Mutating a minibinder against an archaeal bis(5'-nucleosyl)-tetraphosphatase

The starting design was a 66-residue helical minibinder, seated against the asymmetrical bis(5'-nucleosyl)-tetraphosphatase of a Candidatus Bathyarchaeota archaeon.

Target sequence: MVKFLVTQVSAGGVVFRREKDKILFFLLGFKERGVWCLPKGIIEKGESELEAAKREVTEETGIKNLKLINKIGSINYQFWFKRKRIDKTVHFYLFETDQVETKIGEEHDTYGWFTFNEALKALSYPSEKEVLKKAYEAISKKDLLSFMERSPLKDGNK

Starting binder: LMYLTINYLRENYPDLTEDQIADVMDRLQEEKGFDFEYPAQLYGGKEDELTDEQIAAIEEVVREVQ

Here is the predicted structure of the unmutated complex.
Amino acid sequence: MVKFLVTQVSAGGVVFRREKDKILFFLLGFKERGVWCLPKGIIEKGESELEAAKREVTEETGIKNLKLINKIGSINYQFWFKRKRIDKTVHFYLFETDQVETKIGEEHDTYGWFTFNEALKALSYPSEKEVLKKAYEAISKKDLLSFMERSPLKDGNK
Amino acid sequence: LMYLTINYLRENYPDLTEDQIADVMDRLQEEKGFDFEYPAQLYGGKEDELTDEQIAAIEEVVREVQ
Repeated sequence: MVKFLVTQVSAGGVVFRREKDKILFFLLGFKERGVWCLPKGIIEKGESELEAAKREVTEETGIKNLKLINKIGSINYQFWFKRKRIDKTVHFYLFETDQVETKIGEEHDTYGWFTFNEALKALSYPSEKEVLKKAYEAISKKDLLSFMERSPLKDGNK
Repeated sequence: LMYLTINYLRENYPDLTEDQIADVMDRLQEEKGFDFEYPAQLYGGKEDELTDEQIAAIEEVVREVQ
């Protein structure tokens, strides 16, 4: 099976927005297969991980207003596709957006904005569920710290 | 599940060609609903073995490929 192993390096994002007091996560999907996933794609020549993550998110979702919060981490997994073993690494970044308008690309045929619990249940792949959990933890820690300070942050231009 | 299945095929059906193994894997995924995603990290009590139902499905597909 060595001749069937193909390596891919990709980047993508967890995209969230705030609607009043709710946090909503953007997922892409394939209706026929019932699969939900995070936006991601192959890093192109000359791109950094972050450049690729932003480009892939924008291409697949139509969301251009992306504020980087942090790098979530990387996942590695293998899967079987049409007689090939694919060894894939994906670098995930956390983005906040205020953009409501979306336009998904050709590779996916549905999308949605989900609460954390909805997104966790909907995501098809265990590794992407773990990425979502880390993203939610990062958002929650940031919100908790802001609440505990009870005042505007000092001028640090962050 | 992907590596469990490949290892099972190689250990129990050493005469299968590479093309036959690929045919079995494709059919298990398409016809029997096998999920061949292997996460980079398995942790804590996620020790996986093929179930009896999975073994039966594998052997059914092998008979059809041979």

Three binder helices gathered around the target's strand and loop from Tyr77 to Arg85. Binder Met2, Ala22, Met25 and Phe36 surrounded target Trp80, while binder Asp19, Asp23 and Asp26 engaged target Arg83.

Nothing was measured: the structures were computed, and each effect came from comparing predicted interfaces. Each mutant was built on the incumbent, the best design so far. Below, mutated residues are always the binder's and their contact partners the target's.

1. The first mutant changed methionine 2 to arginine and glutamate 37 to methionine. Met2, in helix 1, had rested against Gln78, Phe79, Trp80 and Arg85, and Glu37, in helix 3, against Tyr77 and Tyr125. In this mutant, predicted binding was weaker than in the incumbent. No reliable pose emerged. Placing a positive charge beside target Arg85 may have contributed.

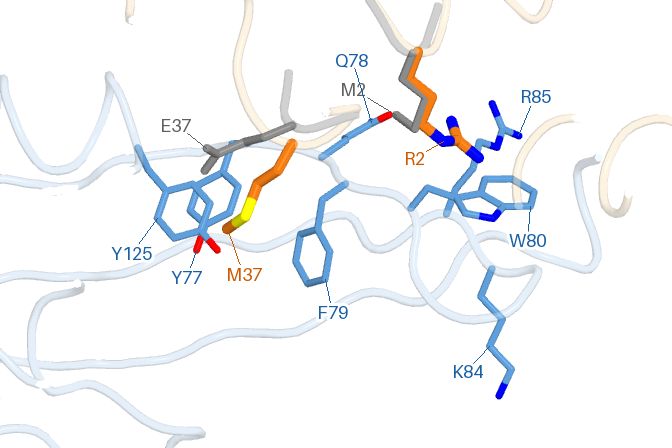
Methionine 2 to arginine and glutamate 37 to methionine overlaid on the earlier pose, with old side chains gray, new ones orange and target residues, including Trp80, Arg85 and Tyr125, blue. Each close-up shows one of several predicted models, with close polar atoms joined by dashes; a bond that most other predictions lack is treated as absent in the text.

2. Next came tyrosine 3 to glutamate and glutamine 29 to alanine. Tyr3 had hydrogen-bonded to Gln78, and Gln29, in helix 2, to the Trp80 backbone. Predicted binding was up, and this became the incumbent. Glu3 formed a salt bridge with Arg85, while Ala29 made no lasting contact. Binder Gln41 and Leu42 also settled against target Tyr77 and Tyr125, respectively. Either the charge pairing or the added packing could have helped.

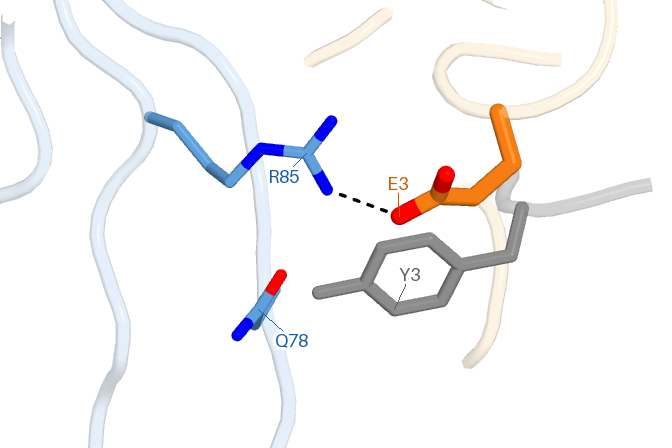
Tyrosine 3 to glutamate, with target Gln78 and Arg85.

3. Aspartate 19 to tryptophan was paired with tyrosine 43 to threonine. Asp19, in helix 2, had held Arg83 through a salt bridge and a backbone hydrogen bond, whereas Tyr43 only grazed Ser124, Tyr125 and Pro126. With these mutations made, modelled binding went down. The binder's placement was uncertain, but removing an acid from beside target Arg83 was a plausible cost.

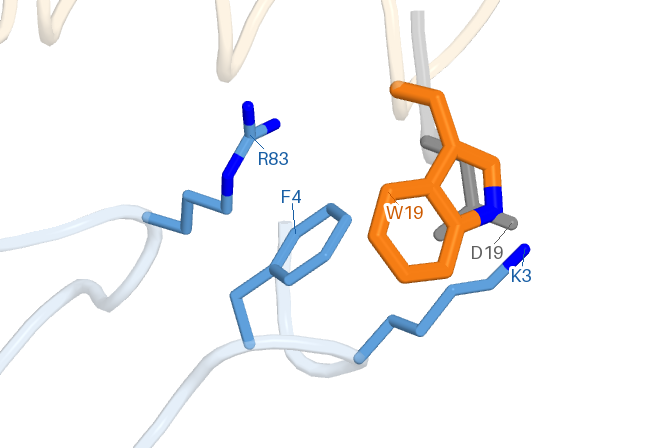
Aspartate 19 to tryptophan, with target Lys3, Phe4 and Arg83.

4. Methionine 25 to tyrosine and aspartate 26 to glutamine altered neighbours in helix 2. Met25 had leaned on Trp80, and Asp26 had hydrogen-bonded to Trp80 and the Arg83 backbone. The pair was expected to weaken binding greatly. No dependable pose remained, perhaps because two larger side chains crowded target Trp80.

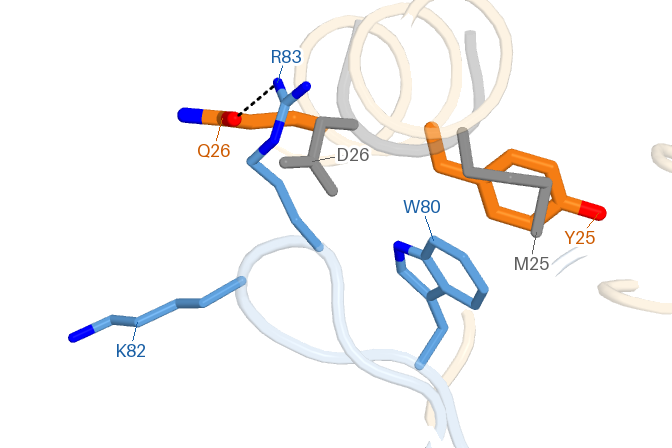
Methionine 25 to tyrosine and aspartate 26 to glutamine, with target Trp80, Lys82 and Arg83.

5. This mutant changed methionine 2 to glutamate and tyrosine 38 to phenylalanine. Met2 had covered Gln78, Phe79, Trp80 and Arg85, and Tyr38, in helix 3, had touched Tyr125. Affinity was predicted to decrease sharply, and the complex could not be modelled with confidence. A carboxylate probably suited that aromatic patch poorly, though the lost hydroxyl may also have mattered.

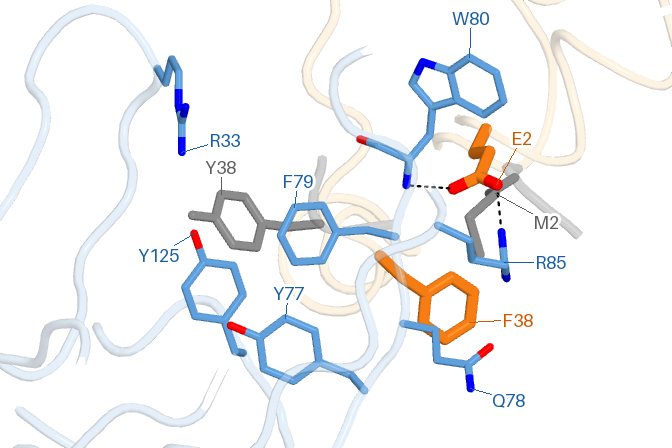
Methionine 2 to glutamate and tyrosine 38 to phenylalanine, with target Phe79, Trp80, Arg85 and Tyr125.

6. Glutamate 3 to tyrosine, a reversion, came with alanine 22 to lysine. Glu3 had paired with Arg85, and Ala22, in helix 2, had nestled against Trp80 and Arg83. In this mutant, computed binding was far weaker than in the incumbent. Its contacts were unclear, but a long, positive lysine could have both crowded the site and repelled target Arg83.

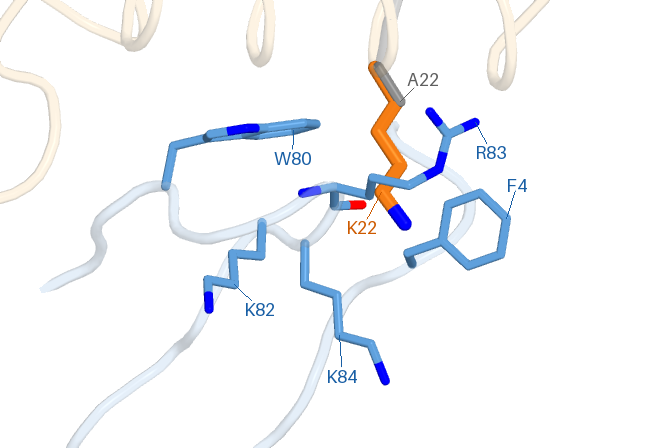
Alanine 22 to lysine overlaid on the earlier pose, with target Trp80, Lys82 and Arg83.

7. Phenylalanine 36 to isoleucine and tyrosine 43 to isoleucine replaced two rings in helix 3. Phe36 had met Trp80 through packing and a backbone-to-backbone hydrogen bond, while Tyr43 skimmed the loop around Tyr125. Predicted binding was far down, with no trustworthy pose. Phe36 had been more involved, making it the likelier loss.

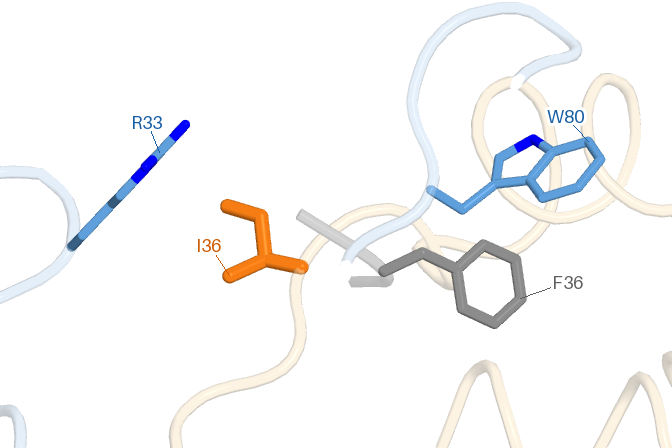
Phenylalanine 36 to isoleucine overlaid on the earlier pose, with target Arg33 and Trp80.

8. Aspartate 23 to proline accompanied tyrosine 38 to alanine. Asp23 had formed a salt bridge with Arg83, and Tyr38 had lain against Tyr125. With both mutations made, modelled binding fell steeply, and no clear docking position emerged. Proline lacks both the charge and a backbone amide hydrogen, so it may have disturbed helix 2 while alanine gave up packing surface.

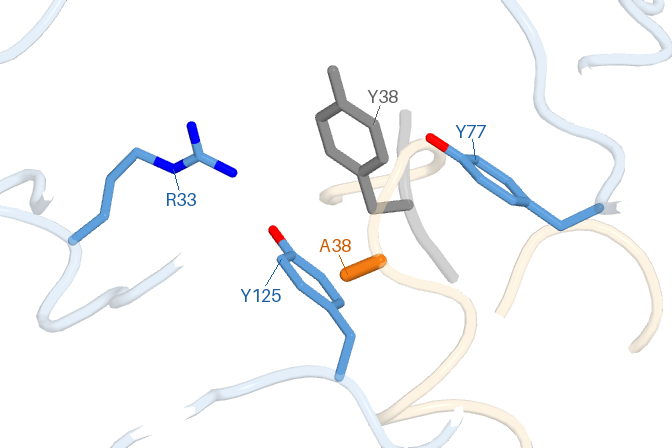
Tyrosine 38 to alanine, with target Arg33, Tyr77 and Tyr125.

9. Alanine 22 to valine was combined with the reversion of alanine 29 to glutamine. Ala22 had touched Trp80 and Arg83, and Ala29 had no steady partner. The combination was expected to weaken binding severely, and it gave no convincing pose. Since the starting design had accommodated Gln29, suspicion fell on valine's branched bulk.

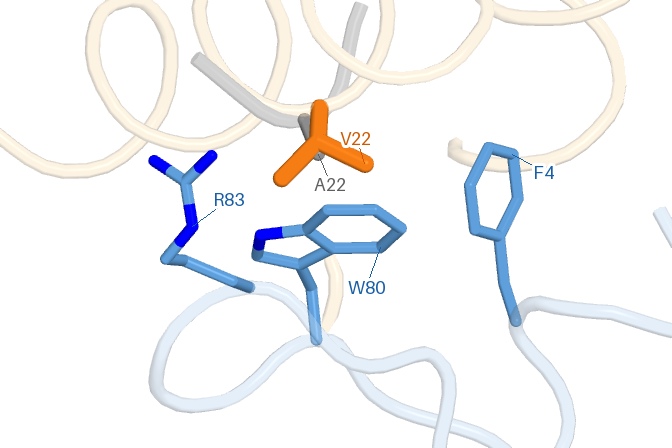
Alanine 22 to valine, with target Phe4, Trp80 and Arg83.

10. Aspartate 19 to glutamate and tyrosine 38 to leucine changed partners of Arg83 and Tyr125, respectively. Affinity was predicted to decrease. Leu38 still reached Tyr125, but Glu19 hardly met Arg83. The binder shifted, gaining a salt bridge from its Asp26 to Arg83 but losing its Phe36 backbone bond and its Gln41 and Leu42 packing. Keeping the charge at position 19 was apparently not enough to keep the geometry.

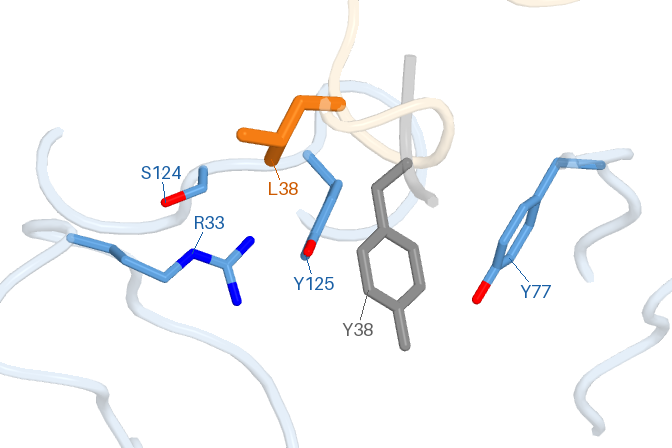
Tyrosine 38 to leucine, with target Arg33, Tyr77, Ser124 and Tyr125.

11. Glutamate 18 to aspartate came with methionine 25 to glutamate. Glu18 had hydrogen-bonded to the Lys3 backbone, and Met25 had flanked Trp80. In this mutant, predicted binding was much weaker than in the incumbent. The pose was unresolved, although burying a charge against target Trp80 would probably have been costly.

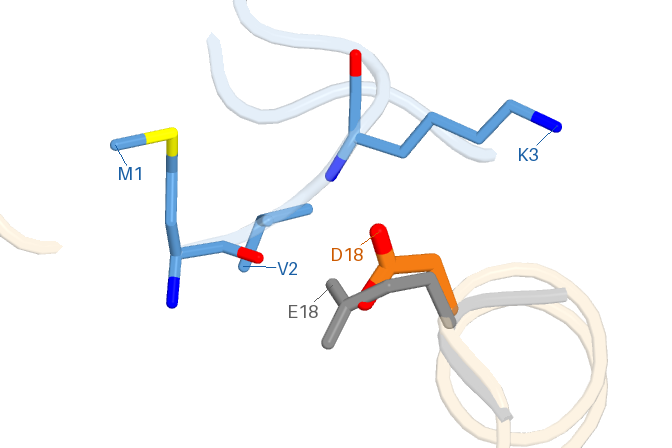
Glutamate 18 to aspartate overlaid on the earlier pose, with target Met1, Val2 and Lys3.

12. Methionine 25 to valine and phenylalanine 36 to leucine exchanged two residues that lay against Trp80. Computed binding was down heavily, and the binder found no definite seat. Both replacements were hydrophobic but smaller, suggesting that reach and shape mattered around that ring.

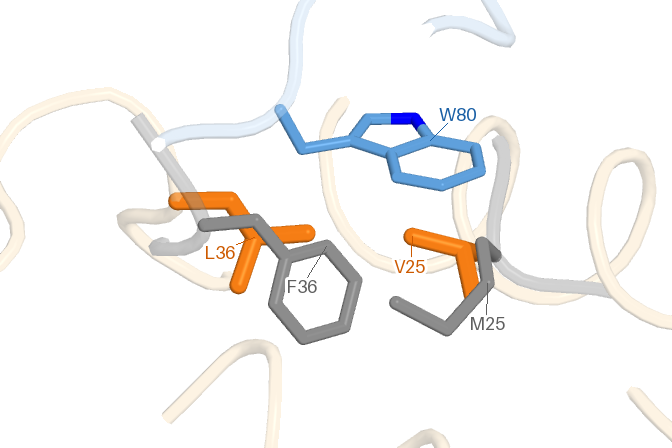
Methionine 25 to valine and phenylalanine 36 to leucine, with target Trp80.

13. This mutant changed aspartate 26 to valine and glutamate 37 to tyrosine. Asp26 had hydrogen-bonded to Trp80 and the Arg83 backbone, while in this incumbent Glu37 paired with Arg33 and touched Phe81. With the two acids replaced, predicted binding dropped sharply. No pose was reliable, but neither new side chain could have reproduced all the old polar contacts.

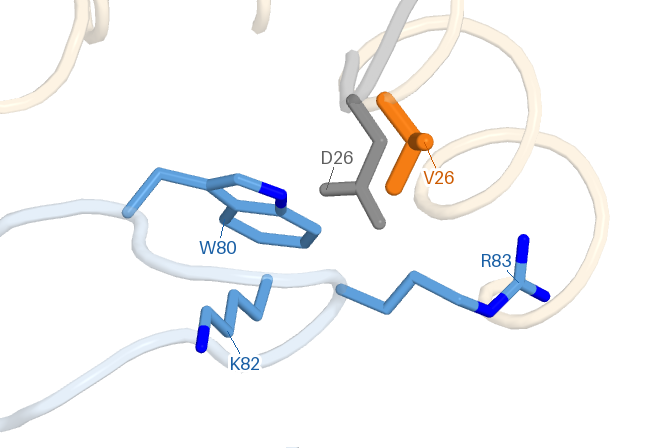
Aspartate 26 to valine, with target Trp80, Lys82 and Arg83.

14. Aspartate 26 to leucine and glutamate 37 to arginine started from those same contacts. They were expected to weaken binding. Leu26 rested on Lys82 and Arg83 without the hydrogen bonds, and Arg37 kept Phe81 but brought its positive charge near Arg33. Binder Ala22 also lost touch with target Trp80. Missing hydrogen bonds and repulsion were both plausible causes.

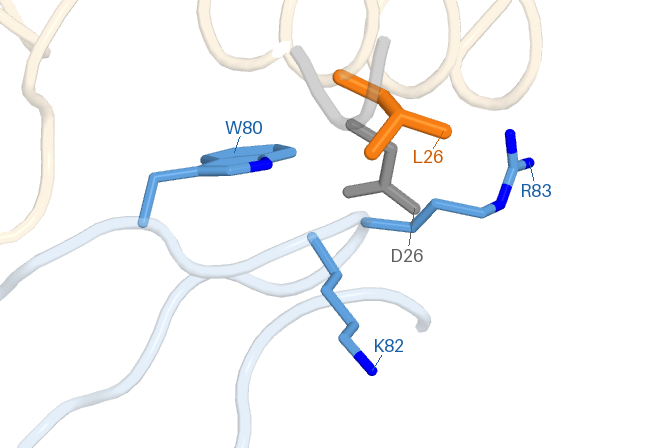
Aspartate 26 to leucine, with target Trp80, Lys82 and Arg83.

15. Aspartate 23 to glutamate was paired with proline 39 to serine. Asp23 had formed a salt bridge with Arg83, and Pro39, in helix 3, had touched Phe79. Affinity was predicted to increase greatly, and this became the incumbent. Glu23 kept the bridge, while Ser39 had no steady partner. Binder Asp35 gained a salt bridge to target Arg33, and binder Glu37 gained packing and a hydrogen bond with target Tyr77, although binder Phe36 lost its backbone bond. Removing proline may have let helix 3 resettle, but neither mutation was tested alone.

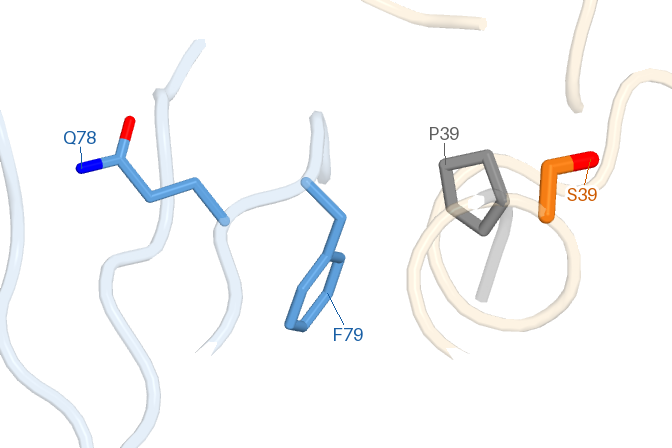
Proline 39 to serine, with target Gln78 and Phe79.

16. Next were glutamate 3 to lysine and alanine 22 to glycine. Glu3 had paired with Arg85, and Ala22 had contacted Met1, Trp80 and Arg83. In this mutant, predicted binding was about as strong as in the incumbent, which stayed. Lys3 merely brushed Gln78, and Gly22 scarcely reached Trp80 and Arg83. The bridge to target Arg85 therefore seemed dispensable.

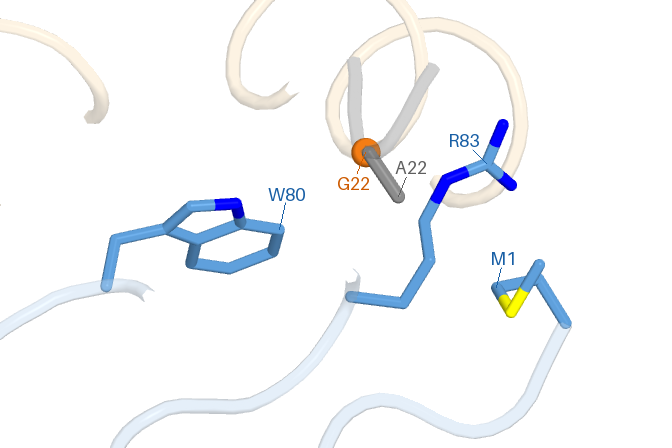
Alanine 22 to glycine, with target Met1, Trp80 and Arg83.

17. Glutamate 18 to phenylalanine accompanied glutamate 37 to tyrosine. Glu18 had grazed Val2, while Glu37 now lay against Tyr77 and Phe79, hydrogen-bonded to Tyr77 and paired with Lys88. Modelled binding was far down against the incumbent. Phe18 packed against Lys3 and Phe4, and Tyr37 kept the old contacts except the Lys88 salt bridge, whose loss was a likely cause.

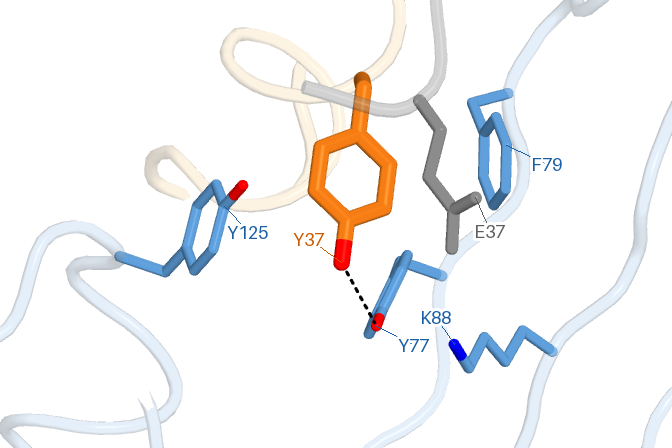
Glutamate 37 to tyrosine, with target Tyr77, Phe79, Lys88 and Tyr125.

18. Arginine 10 to glycine came with glutamate 37 to tryptophan. Arg10, in helix 1, had sat near the similarly charged Arg85, and Glu37 had engaged Tyr77, Phe79 and Lys88. With these mutations made, computed binding fell a long way. Gly10 had no stable contact, and Trp37 touched Phe79 and Tyr125 without polar bonds. Binder Asp35 and Tyr38 both lost target Arg33. These losses, or glycine loosening the helix, probably outweighed any relief from repulsion.

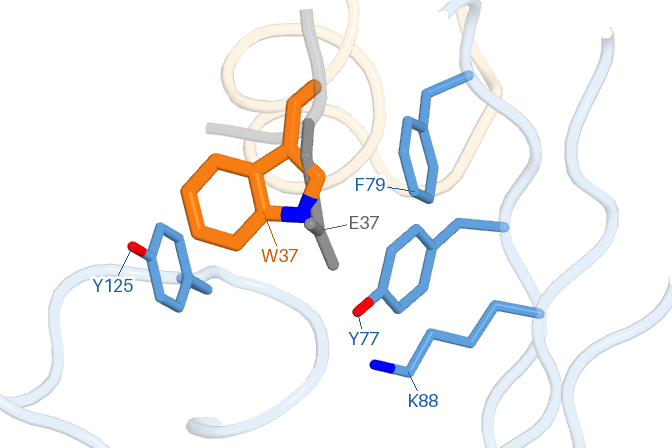
Glutamate 37 to tryptophan, with target Tyr77, Phe79, Lys88 and Tyr125.

19. Aspartate 19 to glutamine and methionine 25 to tyrosine changed partners of Arg83 and Trp80, respectively. They were expected to weaken binding. Tyr25 reached Met1 and Trp80, but Gln19 only skimmed Arg83. Binder Ala22 and Asp26 stopped packing against target Arg83, and binder Ile6 moved from target Trp80 to Met1. A looser hold on Arg83 was a likely explanation.

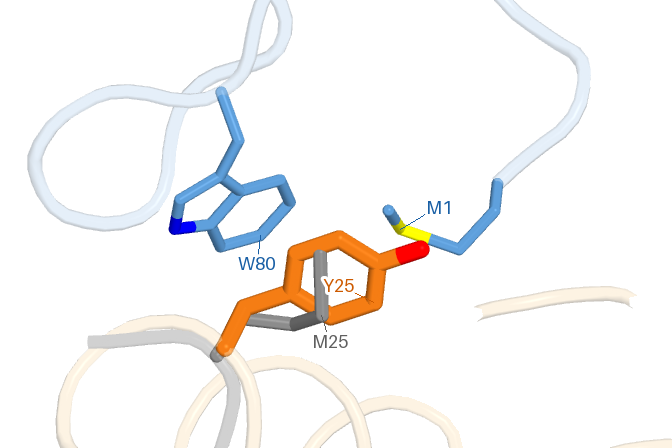
Methionine 25 to tyrosine, with target Met1 and Trp80.

The best design overall was mutant 15, carrying tyrosine 3 to glutamate, aspartate 23 to glutamate, glutamine 29 to alanine and proline 39 to serine. Its interface was modelled confidently, and its predicted binding was far better than the starting design's.

Final binder: LMELTINYLRENYPDLTEDQIAEVMDRLAEEKGFDFEYSAQLYGGKEDELTDEQIAAIEEVVREVQ

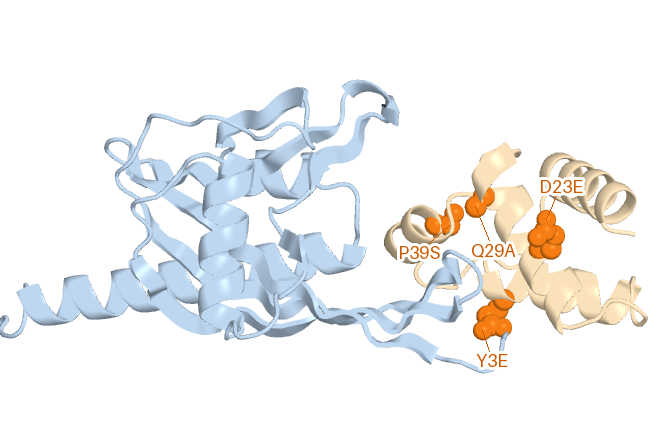
The whole final complex, with the target pale blue, the binder pale orange and side chains that differ from the start as orange spheres.

Because mutations came in pairs, the preferences at single positions remain inferences. The predictions favored a hydrophobic cradle for target Trp80, built from binder Met2, Ile6, Met25 and Phe36, with a residue as small as alanine at position 22. Around target Arg83 they favored binder acids: aspartate at 19 and glutamate at 23 for salt bridges, and aspartate at 26 for hydrogen bonds to the Arg83 backbone and Trp80.

In and beside helix 3, they favored binder Asp35 facing target Arg33, Glu37 reaching target Tyr77 and Lys88, Tyr38 against target Arg33, Val35 and Tyr125, and possibly serine over proline at 39. They weighed against bulk at binder position 22, charge at 2 or 25, smaller aliphatic residues at 36, and giving up the acids at 19, 23, 26 or 37.